# Reshaping a nanobody against a Neisseria SRPBCC protein

The target was an SRPBCC domain-containing protein from Neisseria, possibly a single domain of the full protein. Its binding site combined a helix, part of a sheet and several neighboring loops. The binder was a 112-residue nanobody, numbered here sequentially along the chain and not by an antibody scheme.

Target sequence: MQIITIELNIQAPAHTVWQCLTFPEHITGWNFAHESWHCPSAESDLRPGGRFSYRMEARDGSFGFDYSGVFDDIQAERSLHYHLDDGRTVAVKLLPQGGNATLLRESFQADAQHDADTQRNGWLAIAQNLARYAERQYAAGNRA

Starting nanobody: EVQLVESGGGLVQAGGSLRLSCVASGITLSVYGTAWYRQPPGNERDWVATIDIIRTNYADSVKGRFTVSRDNAKNTLYLQMNSLEPEDTATYYCWDLLNKIWGQGTLVTVSS

Backbone model:
Amino acid sequence: MQIITIELNIQAPAHTVWQCLTFPEHITGWNFAHESWHCPSAESDLRPGGRFSYRMEARDGSFGFDYSGVFDDIQAERSLHYHLDDGRTVAVKLLPQGGNATLLRESFQADAQHDADTQRNGWLAIAQNLARYAERQYAAGNRA
Amino acid sequence: EVQLVESGGGLVQAGGSLRLSCVASGITLSVYGTAWYRQPPGNERDWVATIDIIRTNYADSVKGRFTVSRDNAKNTLYLQMNSLEPEDTATYYCWDLLNKIWGQGTLVTVSS
Repeated sequence: MQIITIELNIQAPAHTVWQCLTFPEHITGWNFAHESWHCPSAESDLRPGGRFSYRMEARDGSFGFDYSGVFDDIQAERSLHYHLDDGRTVAVKLLPQGGNATLLRESFQADAQHDADTQRNGWLAIAQNLARYAERQYAAGNRA
Repeated sequence: EVQLVESGGGLVQAGGSLRLSCVASGITLSVYGTAWYRQPPGNERDWVATIDIIRTNYADSVKGRFTVSRDNAKNTLYLQMNSLEPEDTATYYCWDLLNKIWGQGTLVTVSS
């Protein structure tokens, strides 16, 4: 079992990042690794033991799947632990960095059918979409 | 020339195993999504399994029996098929999302 960890600085406060990470209306805006994919719908029961299901589809319609699992532990604006339906675990931590910045740290169990670098780069691409989305949300909320 | 070439098909008894390969040439297999499909005799092409950066996913009819994997160094997609059933008889194709190409297919026949 291999755990892969990625980190990313986000120029938005932890509160904003948390909303973008956990609210279904935001998840559909960033939850894909490449523009050839999209996340057309998301459902989430954000509580320990609650289920989530995010629909992932290739834009050309060739295939899709549900990214689904169960939340194991939730500390609002700080951390989110869950496991996927295949049993792989994911931990997400938000670390305030002073001012209006947050360090995002994601740790996930690797899929044995993929090499580690491919997985790291794919998860990082999704996290970068989250970061860009959260920065846009924060900037829009600050406009007069 | 750009192509996907499947191999490893053949005749096998029910309960047996086969491993299919799909080798890409002239292009790199997309890390964003590649898939196995199958076309049973006289029927339409059905989705079997997909592998992308995030996960693997399988049609309900093959879950627990088939495993998709890839070897990026060999530019090759694999399908390990265990506990084969006569209803698995089909021509198996690989599909690459980014390059939008099909392979030529490899025939799998599962006898009872």

All structures and outcomes were computed, not measured, with each change in binding reflecting how a structure prediction model rated the interface.

In the starting model, the nanobody's CDR1 touched target His34, Trp37 and Thr118, while CDR2 spread from target Phe65 to the helix bearing Gly122 and Ile126. CDR3 lay over target Phe63, with binder Lys100 forming a salt bridge to target Asp60. Each candidate was built on and compared with the best design so far, called the template.

## 1. Arg55His

Replacing Arg55 with histidine in CDR2 made computed binding go down. The arginine had rested against target Phe65 and hydrogen-bonded to the backbone of target Asp66. Histidine kept only the Phe65 contact, probably because it was too short to reach that backbone. The starting design remained the template.

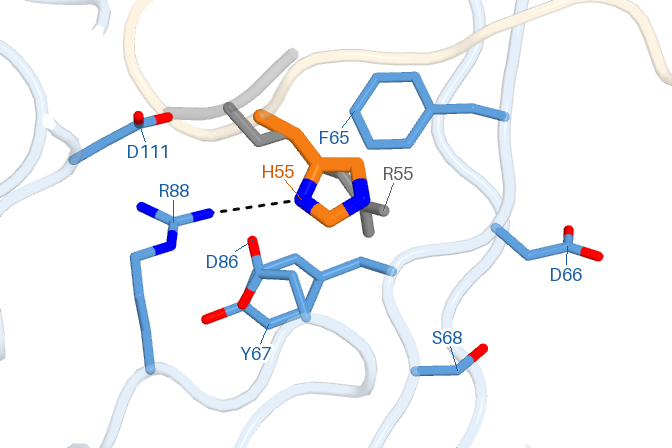
Arg55His near target Phe65, Asp66 and Arg88, with the old side chain in gray, the new one in orange and target residues in blue. Only one of the repeated predictions is pictured each time, with dashes for its possible hydrogen bonds; the discussion ignores those that don't recur across predictions.

## 2. Val31Ile and Thr50Lys

Val31Ile in CDR1 with Thr50Lys in CDR2 was predicted to bind far worse, and the model could not place the nanobody reliably. Binder Val31 had touched target Thr118, and Thr50 had sat against target Phe63. A long, charged lysine may have crowded that aromatic ring, although neither replacement was tried alone. Both were dropped.

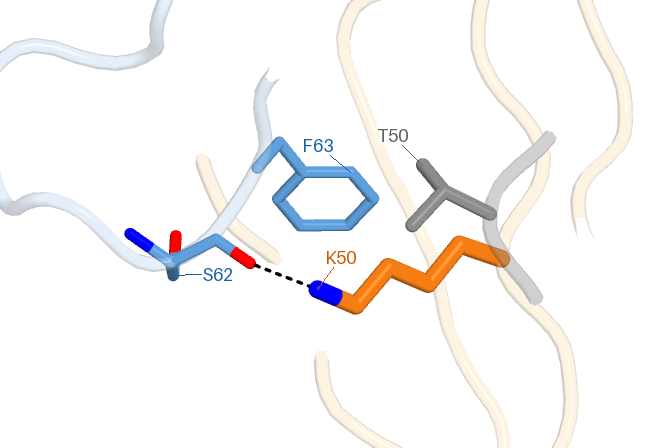
Thr50Lys beside target Ser62 and Phe63.

## 3. Thr56Ala and Leu97Gly

With Thr56Ala in CDR2 and Leu97Gly in CDR3, computed binding fell sharply and no dependable complex emerged. Binder Thr56 had touched only target Gln113, whereas Leu97 had nestled among target Trp37, Ala58 and Phe63. Emptying that hydrophobic niche seemed the likelier cause. The template stayed as it was.

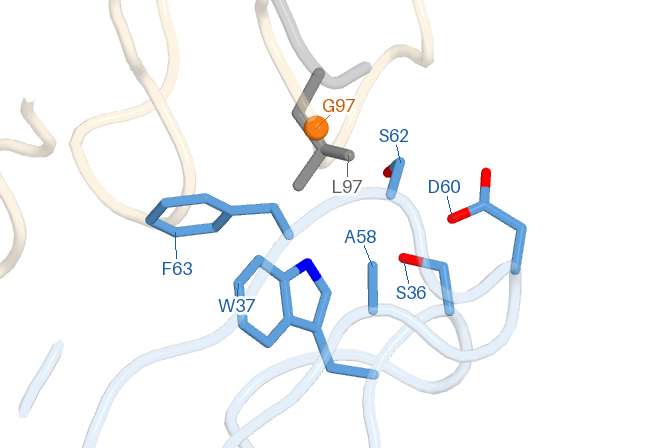
Leu97Gly among target Trp37, Ala58 and Phe63.

## 4. Asp52Ser and Asn57Ile

The CDR2 pair Asp52Ser and Asn57Ile was computed to be favorable and gave a new template. Asp52 had contacted target Trp37 and Phe65, with a backbone hydrogen bond to target His114, and serine retained only the Trp37 contact. Ile57 covered target Gly64 as well as the Phe65 that asparagine had touched.

Elsewhere, the binder lost its contacts with target Gln113 and a backbone hydrogen bond from Ile54 to target Arg88. Removing a charge from between aromatic rings and adding nonpolar surface may have outweighed those losses, but the credit could not be divided.

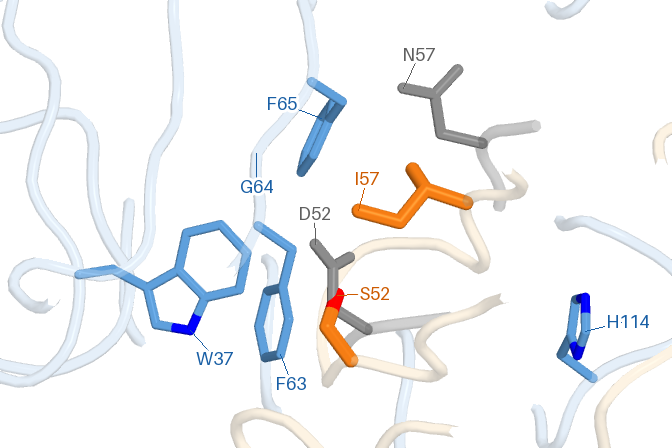
Asp52Ser and Asn57Ile near target Trp37, Gly64, Phe65 and His114.

## 5. Ile53Gln and Ile54Leu

Computed binding went up with Ile53Gln and Ile54Leu, and both CDR2 replacements were carried forward. Gln53 kept the isoleucine's contacts with target Thr118 and Gly122 and added a hydrogen bond to the Thr118 backbone. Leu54 held target Gly122 and Trp123 but gave up Phe65 and Ile126.

Binder Arg55 also gained a backbone hydrogen bond to target His114, while binder Ala35 left target Phe63. Glutamine plausibly suited the helix by offering both carbon for packing and a polar tip, though its effect was not isolated.

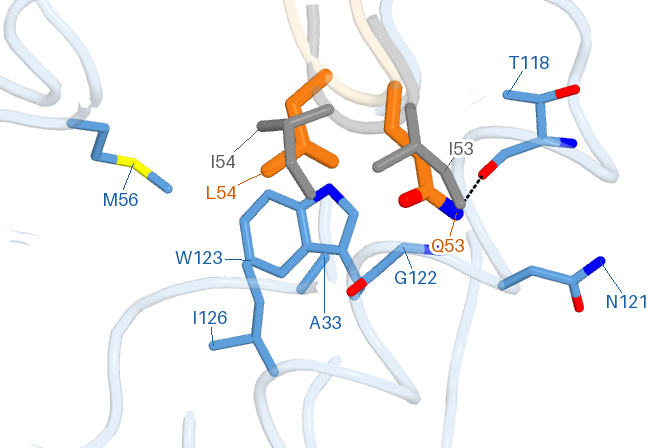
Ile53Gln and Ile54Leu beside target Thr118, Gly122, Trp123 and Ile126.

## 6. Trp95Gly and Leu97Asp

Trp95Gly and Leu97Asp in CDR3 were computed to be strongly unfavorable, leaving the binding mode unresolved. Trp95 had covered target Ser62 and Phe63, and Leu97 had met target Ser36, Trp37, Ala58 and Phe63. Together the replacements stripped away a large ring and introduced a charge where the surface was mostly nonpolar, which probably explained the result. Neither was kept.

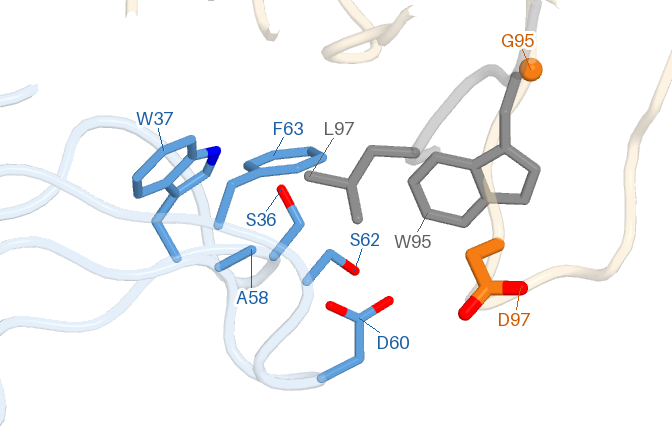
Trp95Gly and Leu97Asp, laid onto the earlier design's pose, near target Trp37, Ser62 and Phe63.

## 7. Leu98Asn

The CDR3 candidate Leu98Asn was predicted to bind worse and was set aside. Leucine had only grazed target His34, while asparagine formed a hydrogen bond to target Ser36. Binder Tyr32, however, traded His34 for contacts with target Ala33, Trp37 and the Gly122 backbone. Binder Ser52 lost a backbone hydrogen bond to target His114, and Gln53 no longer lay against target Thr118. The new bond apparently did not repay this rearrangement.

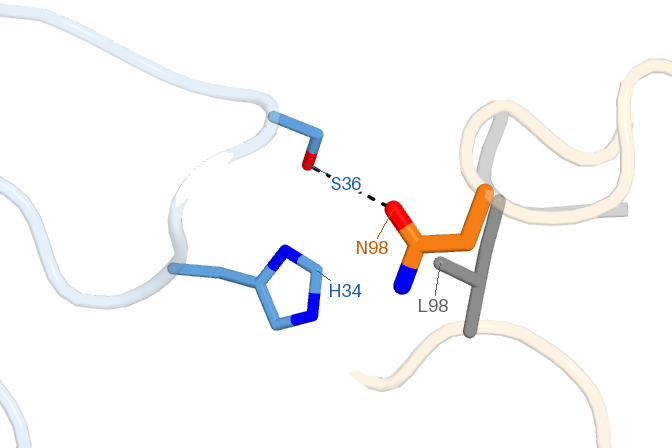
Leu98Asn next to target His34 and Ser36.

## 8. Val31Leu and Gly33Tyr

Two CDR1 replacements, Val31Leu and Gly33Tyr, sent computed binding steeply down and yielded no trustworthy placement. Val31 had rested on target Thr118, and Gly33 had just brushed target Phe63. There may have been no room for a tyrosine ring, or the loop may have needed glycine's flexibility, but the leucine could also have contributed. The template was retained.

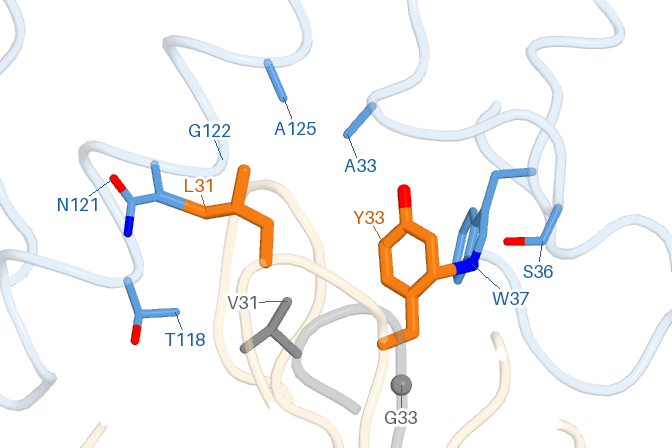
Val31Leu and Gly33Tyr near target Ala33, Trp37 and Thr118.

## 9. Val31Pro and Leu98Arg

Combining Val31Pro with Leu98Arg was computed to be highly unfavorable, so neither went forward. Proline kept only a faint version of valine's contact with target Thr118, and arginine, unlike the leucine near target His34, found no steady partner. Binder Arg55 lost its backbone hydrogen bond to target His114. Meanwhile binder Ala35, Tyr37 and Leu54 gained contacts with target Phe63, Ser62 and Met56, respectively, so the contacts did not readily explain so large a drop.

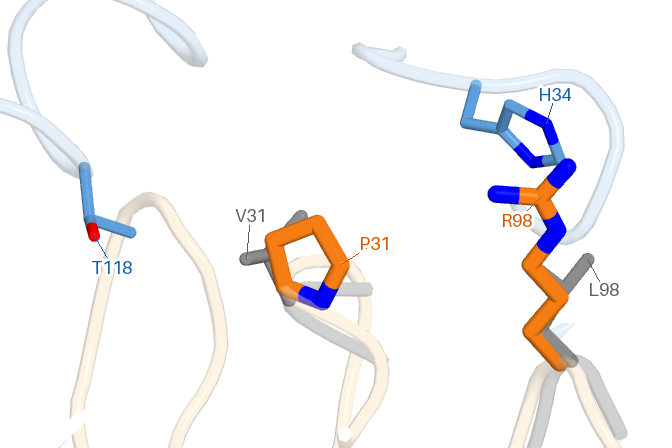
Val31Pro and Leu98Arg with target Thr118 and His34.

## 10. Gln53Ile and Ile57Phe

The candidate carrying Gln53Ile and Ile57Phe was predicted to bind much worse, with no credible docked structure, and was discarded. Isoleucine could not make glutamine's hydrogen bond to the target Thr118 backbone, but it had been tolerated at this position earlier. That cast some suspicion on Phe57, whose ring may have been too bulky where isoleucine had lain over target Gly64 and Phe65.

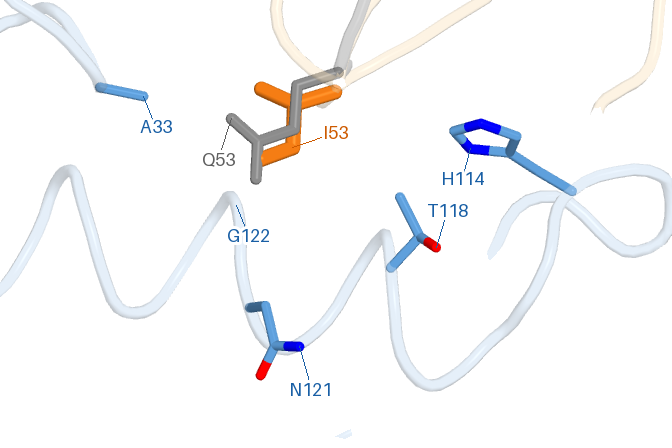
Gln53Ile beside target His114, Thr118 and Gly122.

## 11. Tyr32Phe and Leu54Pro

Tyr32Phe with Leu54Pro lowered computed binding greatly and left the nanobody's position uncertain. Binder Tyr32 had lain against target His34, with a backbone hydrogen bond to target Trp37, and phenylalanine removed only its hydroxyl. Proline was the more drastic change, since it could have kinked CDR2 and withdrawn the leucine's contacts with target Gly122 and Trp123. The template was unchanged.

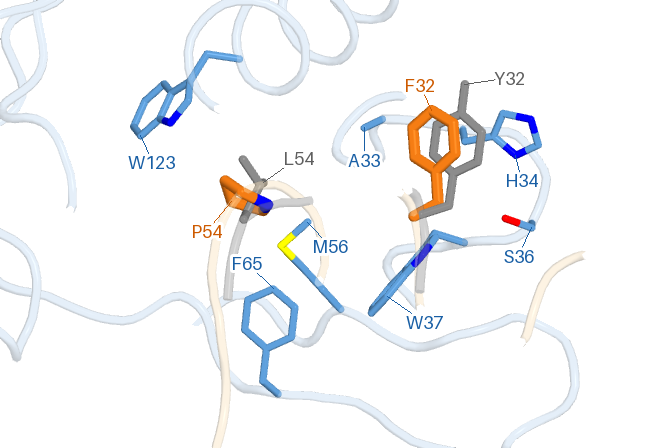
Tyr32Phe and Leu54Pro near target His34, Trp37 and Trp123.

## 12. Tyr32Met and Leu54Tyr

Pairing Tyr32Met with Leu54Tyr gave a candidate predicted to bind far worse, and it was not adopted. Met32 preserved the His34 and Trp37 interactions and added target Ala33. Tyr54 left target Gly122 and Trp123 for Met56, Phe65, Tyr67 and Ile126. Around it, binder Ser52 lost its side-chain contact with target Trp37, Gln53 came off target Thr118, and Arg55 lost its bond to target His114. The larger ring may have found its new partners by displacing the rest of CDR2.

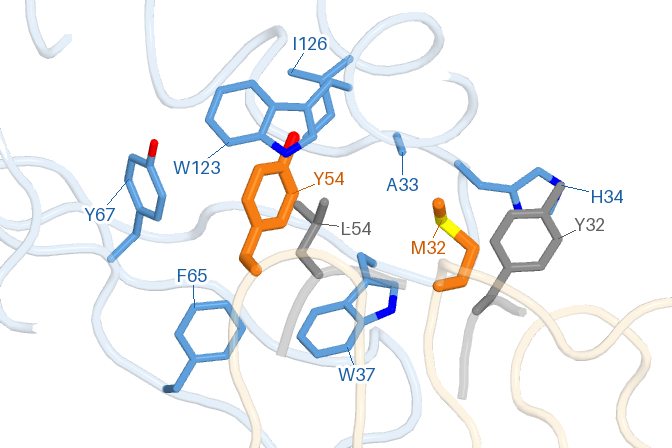
Tyr32Met and Leu54Tyr with target His34, Phe65, Tyr67 and Ile126.

## 13. Ile57Thr

On its own, Ile57Thr was computed to be very unfavorable, and the model no longer settled on a complex. Threonine is branched like isoleucine but smaller and more polar, so it probably covered target Gly64 and Phe65 poorly. Polar asparagine had supported a complex in the starting design, so the size of this effect may have depended on the surrounding loop. Ile57 stayed.

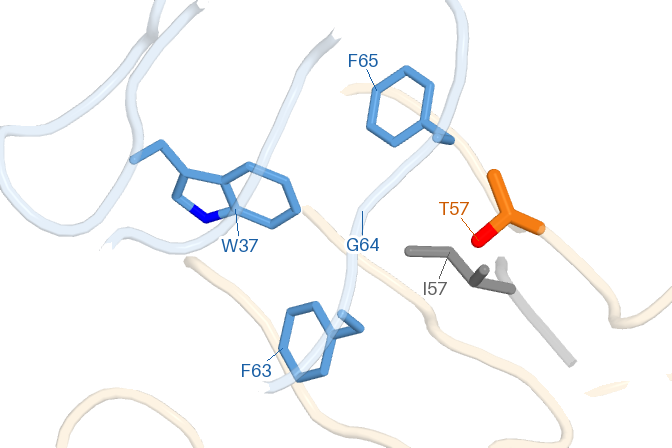
Ile57Thr over target Phe63, Gly64 and Phe65.

## 14. Leu54Phe and Leu97Gln

Computed binding dropped heavily with Leu54Phe and Leu97Gln, and no reliable arrangement was found. Phenylalanine added bulk where Leu54 had met target Gly122 and Trp123. Glutamine brought a polar amide to the niche between target Trp37, Ala58 and Phe63. Either could have been responsible, and both were abandoned.

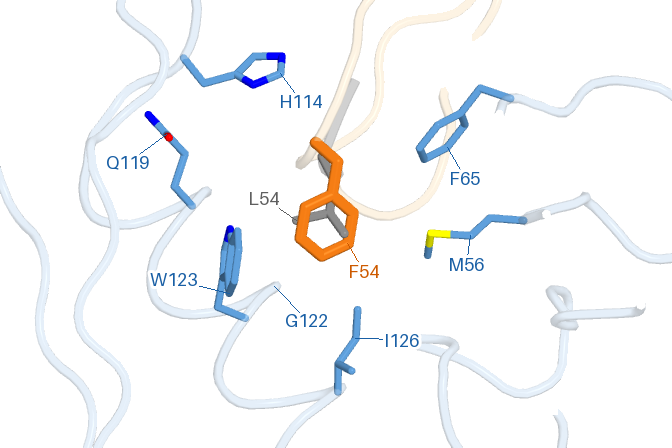
Leu54Phe near target Phe65, Gly122, Trp123 and Ile126.

## 15. Arg55Asn

With Arg55Asn alone, the nanobody was predicted to bind better, and this candidate became the template. The arginine now sat close to the like charge of target Arg88, and neutral asparagine removed that pairing while still touching target Phe65. The backbone hydrogen bond to target His114 passed from position 55 to binder Gln53. Binder Ala35 and Tyr37 also regained target Phe63 and the Ser62 backbone.

Relief of repulsion was a plausible reason. Histidine would also have removed most of the charge, but it had been tried in the starting loop, where arginine had a hydrogen bond to target Asp66 to lose.

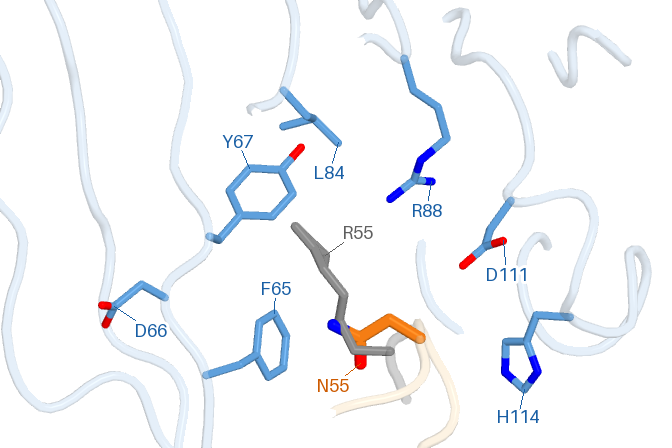
Arg55Asn near target Phe65, Arg88 and His114.

## 16. Tyr32Leu and Thr56Ile

Tyr32Leu together with Thr56Ile was computed to be unfavorable and was not retained. Leu32 kept the tyrosine's interactions with target His34 and Trp37. Ile56 reached target His114, whereas threonine had merely skimmed target Asp111. Binder Val31 and Leu54 also picked up target Thr118 and Trp123, so the contacts offered no clear reason for the decline.

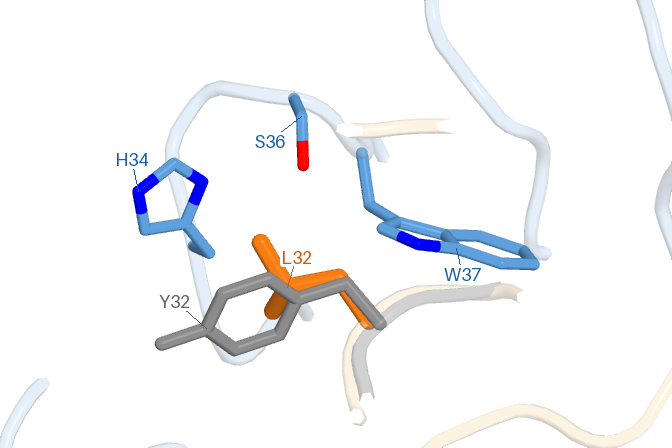
Tyr32Leu beside target His34, Ser36 and Trp37.

## 17. Leu54Phe and Trp95Phe

The combination of Leu54Phe and Trp95Phe was predicted to bind much worse, without a convincing placement, and the template stood. Leu54 had been touching target Gly122 and Ile126, and Trp95 had covered target Ser62 and Phe63. The result echoed the earlier aromatic replacements at position 54, though a smaller ring at 95 may also have left Phe63 poorly covered.

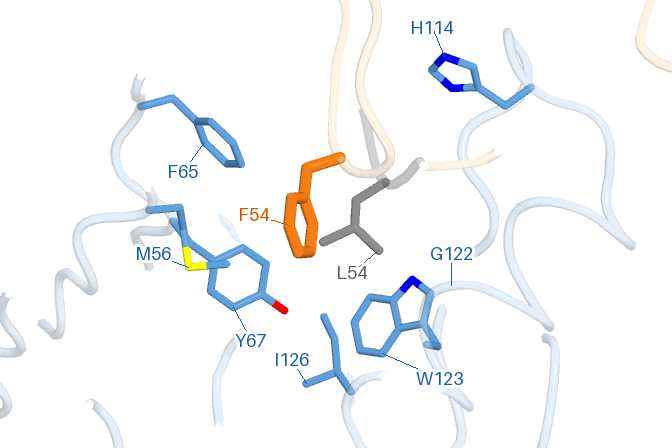
Leu54Phe among target Phe65, Gly122, Trp123 and Ile126.

## 18. Ile51Met and Ser52Phe

Ile51Met and Ser52Phe in CDR2 drove computed binding far down, and the model could not position this candidate with confidence. Ile51 had leaned on target His114. Ser52 had fitted against target Trp37 while making a backbone hydrogen bond to His114, a space that may have been too tight for phenylalanine. Neither replacement was kept.

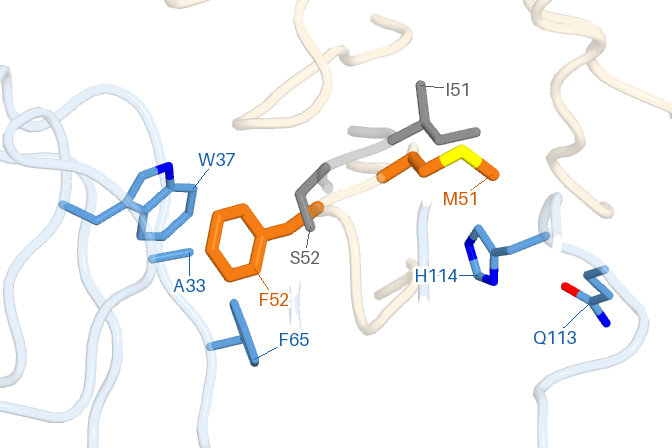
Ile51Met and Ser52Phe near target Trp37, Phe65 and His114.

## The best design and what the target favored

The best design was candidate 15, which carried Asp52Ser, Ile53Gln, Ile54Leu, Arg55Asn and Asn57Ile, all in CDR2. It was predicted to bind far better than the start, although its modelled interface was only moderately confident.

Final nanobody: EVQLVESGGGLVQAGGSLRLSCVASGITLSVYGTAWYRQPPGNERDWVATISQLNTIYADSVKGRFTVSRDNAKNTLYLQMNSLEPEDTATYYCWDLLNKIWGQGTLVTVSS

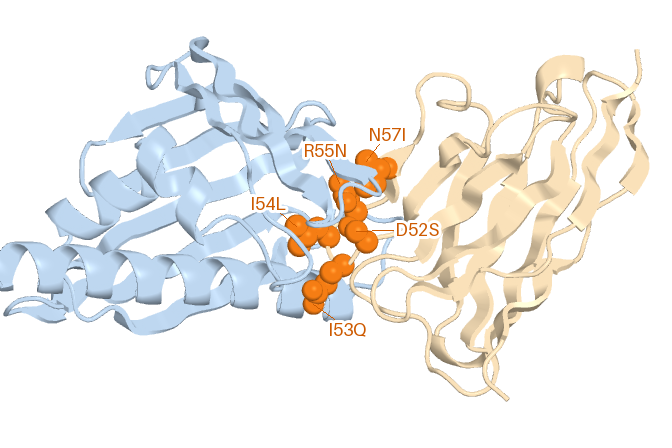
The final complex, with the target in pale blue, the binder in pale orange and side chains that differ from the start as orange spheres.

The predictions favored a largely nonpolar cover for target Phe63 and Trp37, supplied by binder Trp95 and Leu97 with help from Ala35, Trp47 and Thr50. At its edges, binder Tyr32 met target His34, binder Tyr37 bonded to the target Ser62 backbone, and binder Lys100 paired with target Asp60.

In CDR2 they favored a small, neutral residue at 52 against target Trp37, glutamine at 53 and an aliphatic side chain at 54 along the helix, and isoleucine at 57 over target Gly64 and Phe65. At 55, near target Arg88, they preferred neutral asparagine once the loop had been reshaped.

The evidence was cleanest for positions 55, 57 and 98, which were tested singly, and the rest came from paired replacements. With that caveat, the predictions argued against threonine at 57, asparagine at 98, aromatic rings at 33, 52, 54 or 57, lysine at 50, and shrinking Trp95 or Leu97 or making the latter polar.